Side-chain changes in a minibinder against a germin-like protein

The target, a germin-like protein from Pentapetalae: MCPHTHPRGGEIIFVVDGALTVGTVDSNGKLYKNVLQKGDVFVFPKGLPHYQANFDKANKAVVVSAFGSSNAGTVSLPKNLFGSSIPDEVLTKAFKISADTVQQLRTGQN

The starting binder, 77 residues long: DLDEELAAAIVEMAVDRDPEEPIEIIKDGKVILTIKIDPETGIIRIKSYGISDEEVIRYMKDTFRSIGYNEVNLIEI

The predicted pose of the binder on its target:
Amino acid sequence: MCPHTHPRGGEIIFVVDGALTVGTVDSNGKLYKNVLQKGDVFVFPKGLPHYQANFDKANKAVVVSAFGSSNAGTVSLPKNLFGSSIPDEVLTKAFKISADTVQQLRTGQN
Amino acid sequence: DLDEELAAAIVEMAVDRDPEEPIEIIKDGKVILTIKIDPETGIIRIKSYGISDEEVIRYMKDTFRSIGYNEVNLIEI
């Protein structure tokens, strides 16, 4: 659900049942997004931000997920940006938001 | 062997983005899987025939392993 990266391995998925909203952002900032249905295959390139979400509250999505590394790793972008010790000033300048907004975002990571 | 055939079909679809017909995977004289590209989205779509979801899952896990994606899991989202 949360946008994240896999720094050491790419990911490929196949939707077995249900529907899955997906997207990945390339290094130029272009979003490649789709709503996958049963039978669909999608690739998340190594190191690129991406998300997988099921917005159907009544039905689960069942997915075969595979990584090209036994140690692909996961970097959660919201958690690692706002739940870490990055100074407030770095975040307020980067996102052009107030210190109060930074605090709200940090609290949401707990 | 079937995982290798399915993997080859997926790779072929990725190279030829406009195939004239779906690629068919045949077992015991029957088509059990078809692979095609959705022309509007470019997404590879696999349909199954006469095989259970459990069998499809096993085939897909084996296929992903055969192309180098060895850390394979079934997940619910």

The site is a set of target strands and nearby loops. The binder's third strand pairs with target G39 and V41, its fourth strand runs along target A61 to S65, and its second helix and the following loop cover target I12, F14, V16 and A66. All structures and binding effects here are computed, not measured. Each variant is built on the reference, the best design so far, and every change is to the binder.

Problem. Is Y69->K likely to hurt the interaction with the target?

Solution. Yes, it likely does. The loop tyrosine lies across target G10, E11, I12, A66, F67 and G68, whereas lysine keeps only I12, A66 and F67. A charged tip probably suits this largely nonpolar patch poorly.

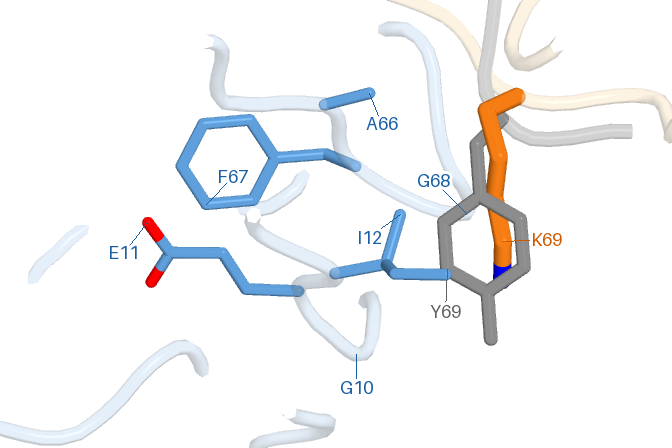
Y69->K beside target G10 to I12 and A66 to G68, with the old side chain gray, the new one orange and the target blue. Dashes in these pictures mark polar contacts in a single prediction; a bond that most other predictions lack is treated as absent in the text.

Problem. Is I46->R/I57->T expected to increase affinity?

Solution. No, a large decrease is expected, and the variant cannot be placed reliably. In the reference, strand residue I46 rests on target F14 and helix residue I57 on target V16 and V64. Polar replacements plausibly spoil this greasy contact, though either could be responsible.

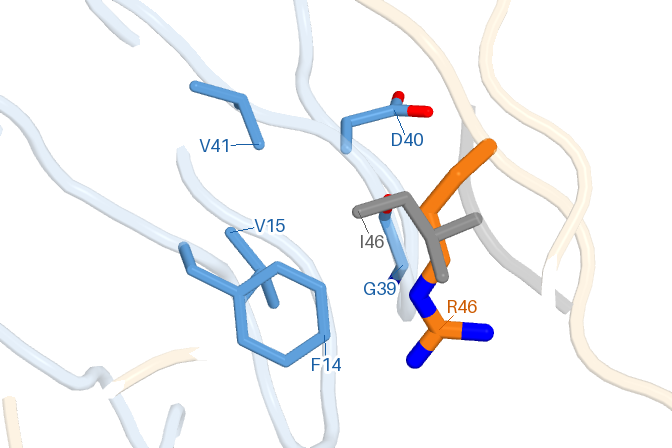
I46->R with target F14, V15 and G39 to V41.

Problem. Does binding get worse or better with I44->V/N73->Q?

Solution. Most likely neither. These strand positions keep their backbone hydrogen bonds to target V41 and S65, respectively, and the valine also touches V41. Backbone pairing can plausibly accommodate such conservative swaps.

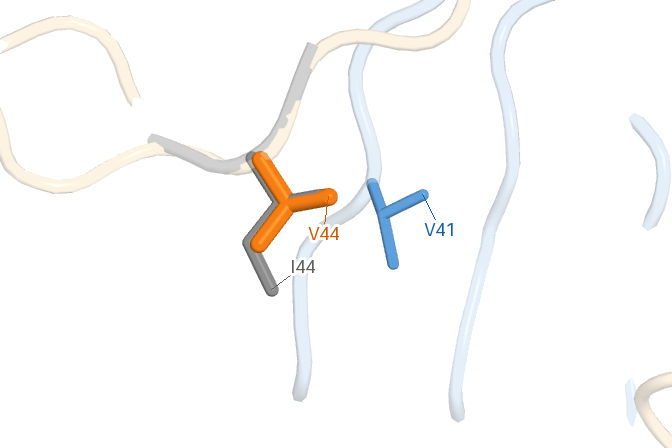
I44->V next to target V41.

Problem. Is I75->L/E76->T a help, a hindrance or neither?

Solution. Neither, by prediction. In the fourth strand, leucine keeps the backbone bond to target V63 and the contact with target S65, but no longer nestles against V63. Threonine leans on target K60, which the glutamate only grazed.

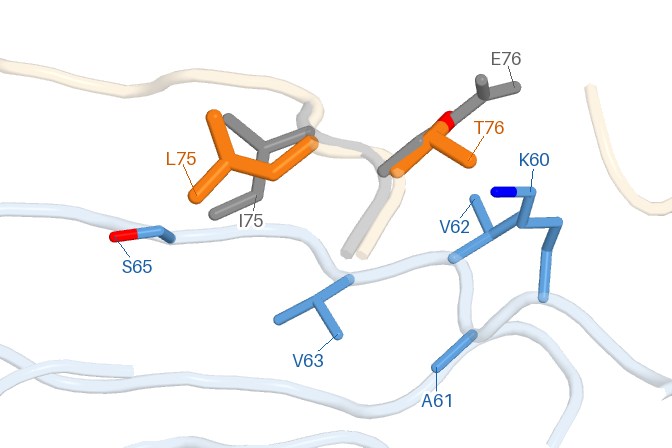
I75->L/E76->T along target K60 to V63 and S65.

Problem. Is I43->Y/E71->L likely to hurt the interaction?

Solution. Yes, probably. In the third strand, tyrosine still meets target N34 but trades target D40 for F42. In the loop, leucine holds target F67 but loses S70. The bulkier ring or the lost acid could be the cost; the pair does not separate them.

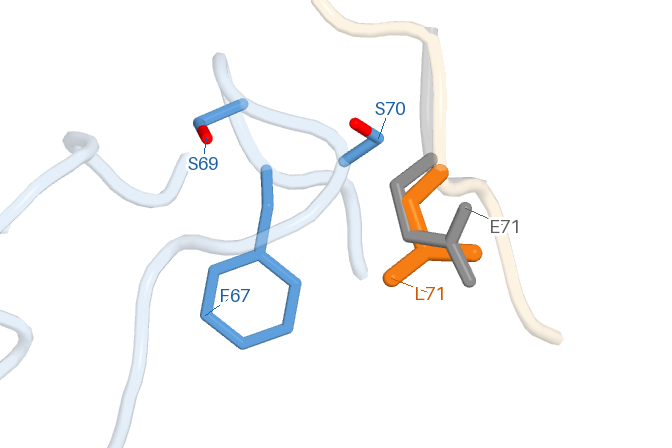
E71->L near target F67, S69 and S70.

Problem. Should K61->E/Y69->E raise the affinity?

Solution. No, a decrease is expected. Helix position 61 goes from brushing target V64 to resting on it, but glutamate at 69 keeps none of the tyrosine's contacts steadily. This fits a dislike of charge at 69, although K61->E may contribute.

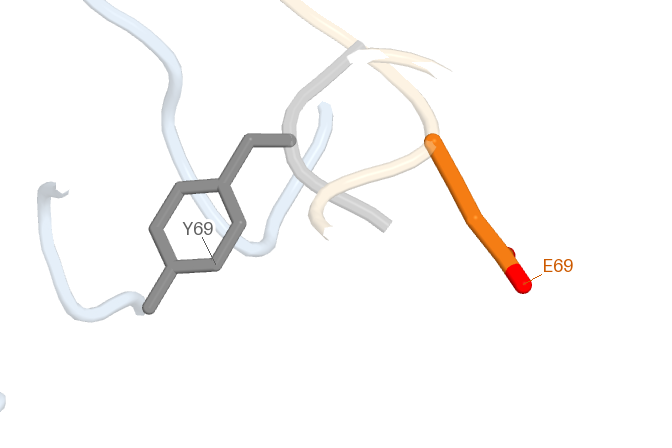
Y69->E, with the old binder laid onto the new pose and no target residue near enough to draw.

Problem. Which way does binding move with M60->K/I75->L?

Solution. It most likely gets far worse, and no dependable complex emerges. Helix residue M60 normally lies against target F14, and I75 against target V63 and S65. Since I75->L was tolerated alongside E76->T, suspicion falls on placing a charge where methionine covered the ring.

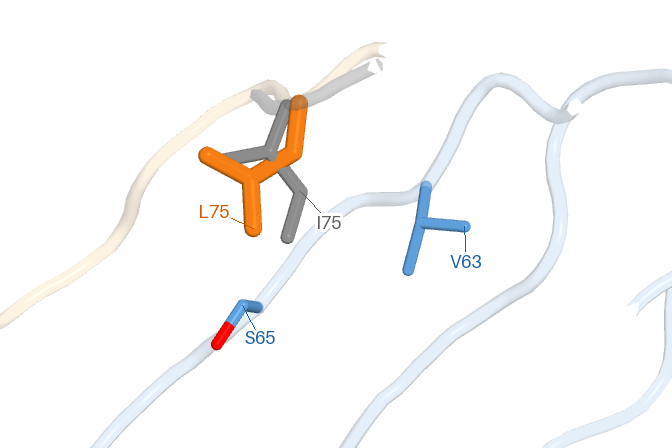
I75->L beside target V63 and S65.

Problem. What is the verdict on I57->V/F64->H?

Solution. A severe hindrance is predicted, leaving the binder's position uncertain. In the reference helix, F64 spans target I12, I13, F14, V64 and A66, while I57 reaches target V16 and V64. A more polar ring and a shorter side chain may together leave this hydrophobic surface poorly covered.

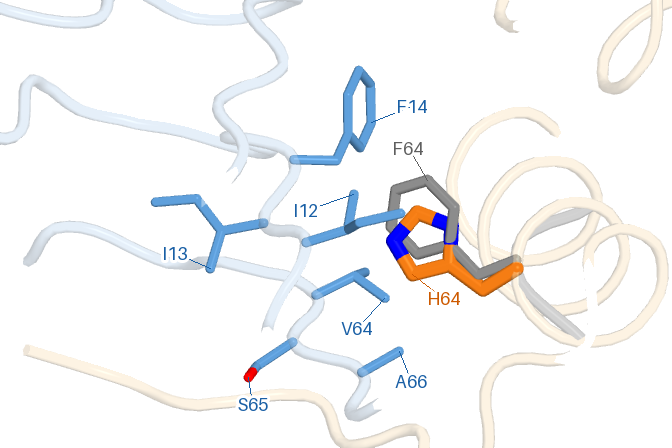
F64->H amid target I12 to F14 and V64 to A66.

Problem. Would M60->L/Y69->M hurt the interaction?

Solution. Yes, it likely would. Leucine still touches target F14. Methionine at 69 keeps target I12 and A66 to G68 but loses G10 and E11, and binder F64 slips off target I13. This variant alone cannot assign the loss to either change.

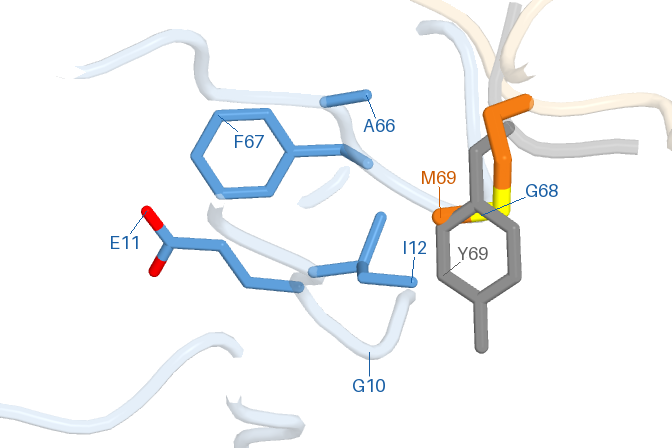
Y69->M with target G10 to I12 and A66 to G68.

Problem. Is higher affinity expected from I43->T/R45->D?

Solution. No, a steep drop is expected, with no trustworthy binding arrangement. In the reference's third strand, I43 sits against target N34 and D40, and R45 forms a salt bridge with D40. Aspartate would face a like charge and threonine offers less nonpolar surface, so both may matter.

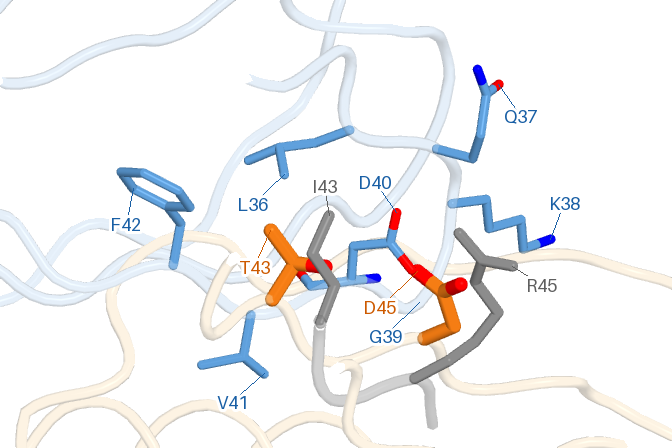
I43->T/R45->D laid onto the earlier design's pose, beside target L36 to F42.

Problem. Does E71->D make binding worse or better?

Solution. Better, most likely. The shorter acid keeps this loop position's backbone bond and contact with target F67, and gives up target S70. These contacts do not explain the gain. The variant becomes the reference.

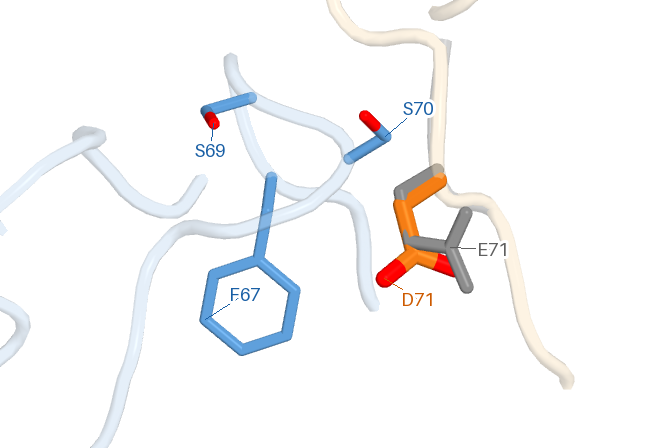
E71->D near target F67, S69 and S70.

Problem. On this reference, does Y69->M help, hinder or do neither?

Solution. Neither, in the model. Methionine loses target E11 but covers I12 and A66 to G68, while binder D71 loses its backbone bond to target F67. An uncharged, greasy side chain seems sufficient at 69, even without a ring.

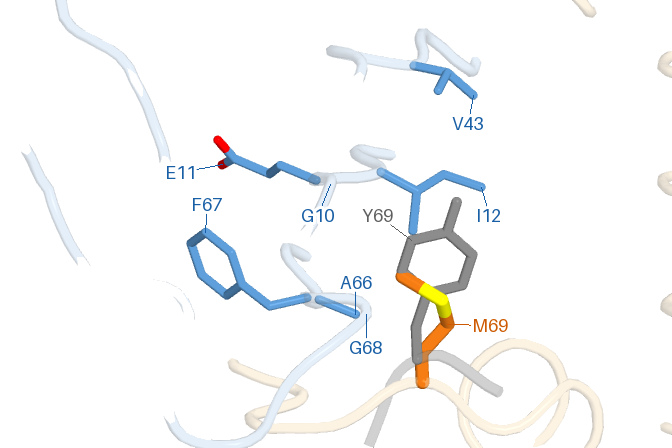
Y69->M among target G10 to I12, V43 and A66 to G68.

Problem. Is Y69->F likely to harm the interaction?

Solution. No, it probably stays the same. Phenylalanine covers the same target residues as methionine, again with the E11 contact and binder D71's backbone bond gone. The tyrosine hydroxyl appears dispensable.

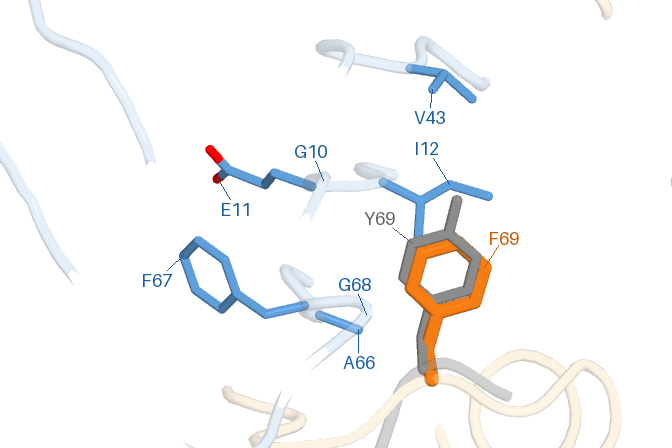
Y69->F among target G10 to I12, V43 and A66 to G68.

Problem. Is D53->Q/N70->Q expected to increase affinity?

Solution. Yes, an increase is expected. Helix position 53 exchanges a salt bridge with target K38 for contact with target V16. Loop position 70 keeps its backbone bond to target F67 and, in place of a hydrogen bond to the target S70 backbone, lies against S69 and S70. The new packing may outweigh the lost bonds, but neither change can be credited alone. Both join E71->D in the reference.

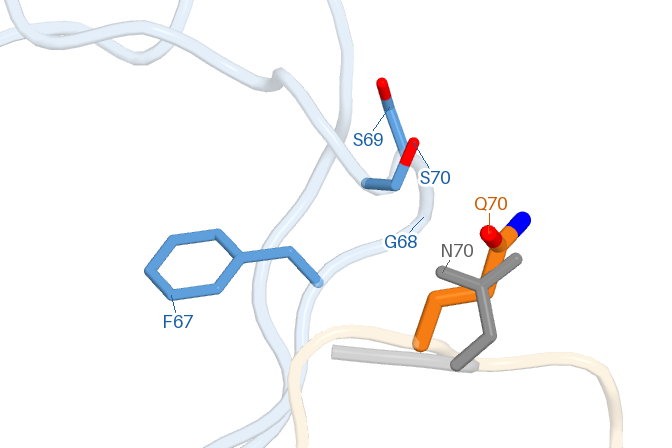
N70->Q along target F67 to S70.

Problem. Does binding improve or decline with M60->L?

Solution. It most likely declines. Both side chains touch target F14, so the contacts show no cause; perhaps flexible methionine fits the ring better than branched leucine. This also points to M60->L as the liability in the earlier M60->L/Y69->M variant.

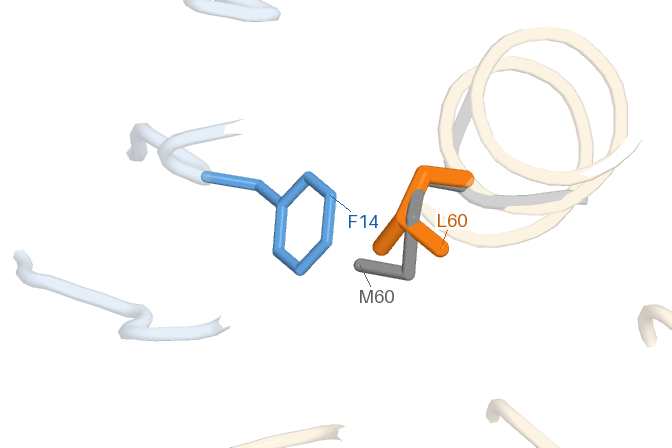
M60->L against target F14.

Problem. Is T41->P a help, a hindrance or neither?

Solution. A large hindrance is predicted. The loop threonine only skims target N34, whereas proline presses against it, and binder I43 gains contact with target L36. Added contacts do not explain the loss; proline may strain the backbone leading into the third strand.

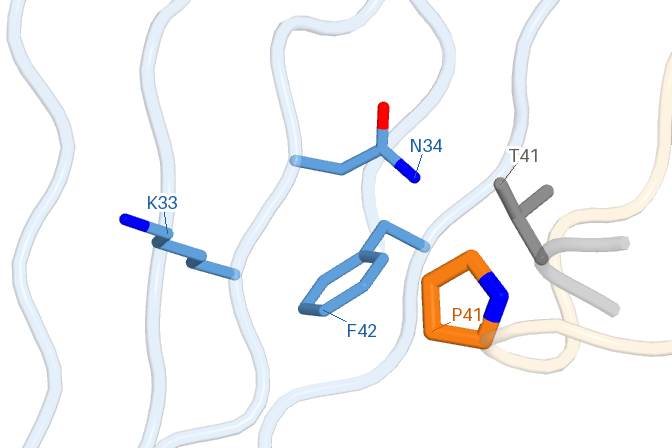
T41->P near target K33, N34 and F42.

The best design carries D53->Q/N70->Q/E71->D and is predicted to bind far better than the start, with a confidently modelled interface.

Its sequence: DLDEELAAAIVEMAVDRDPEEPIEIIKDGKVILTIKIDPETGIIRIKSYGISQEEVIRYMKDTFRSIGYQDVNLIEI

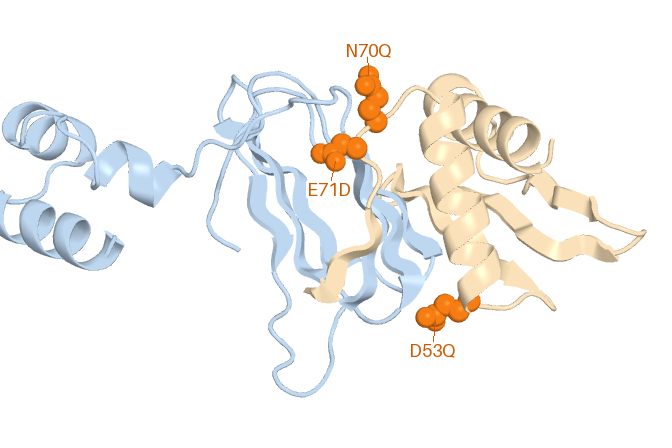
The whole final complex, with the target pale blue, the binder pale orange and the side chains that differ from the start as orange spheres.

For this target, the predictions favor a hydrophobic center flanked by paired strands. Binder I46, V56, M60 and F64 gather on target F14, and binder I57 covers target V16. Methionine is preferred to leucine at 60, and position 69 suits an uncharged, greasy residue such as tyrosine, phenylalanine or methionine. Binder positions 44, 46, 73, 75 and 77 supply backbone hydrogen bonds, with conservative swaps tolerated at 44, 73 and 75. Around the edges, the predictions favor keeping binder I43 and R45 by target D40, with aspartate at 71 and glutamines together at 53 and 70. They argue against proline at 41, charge at 69 and, on evidence from paired changes, polar or charged side chains in the hydrophobic center or an acid facing target D40.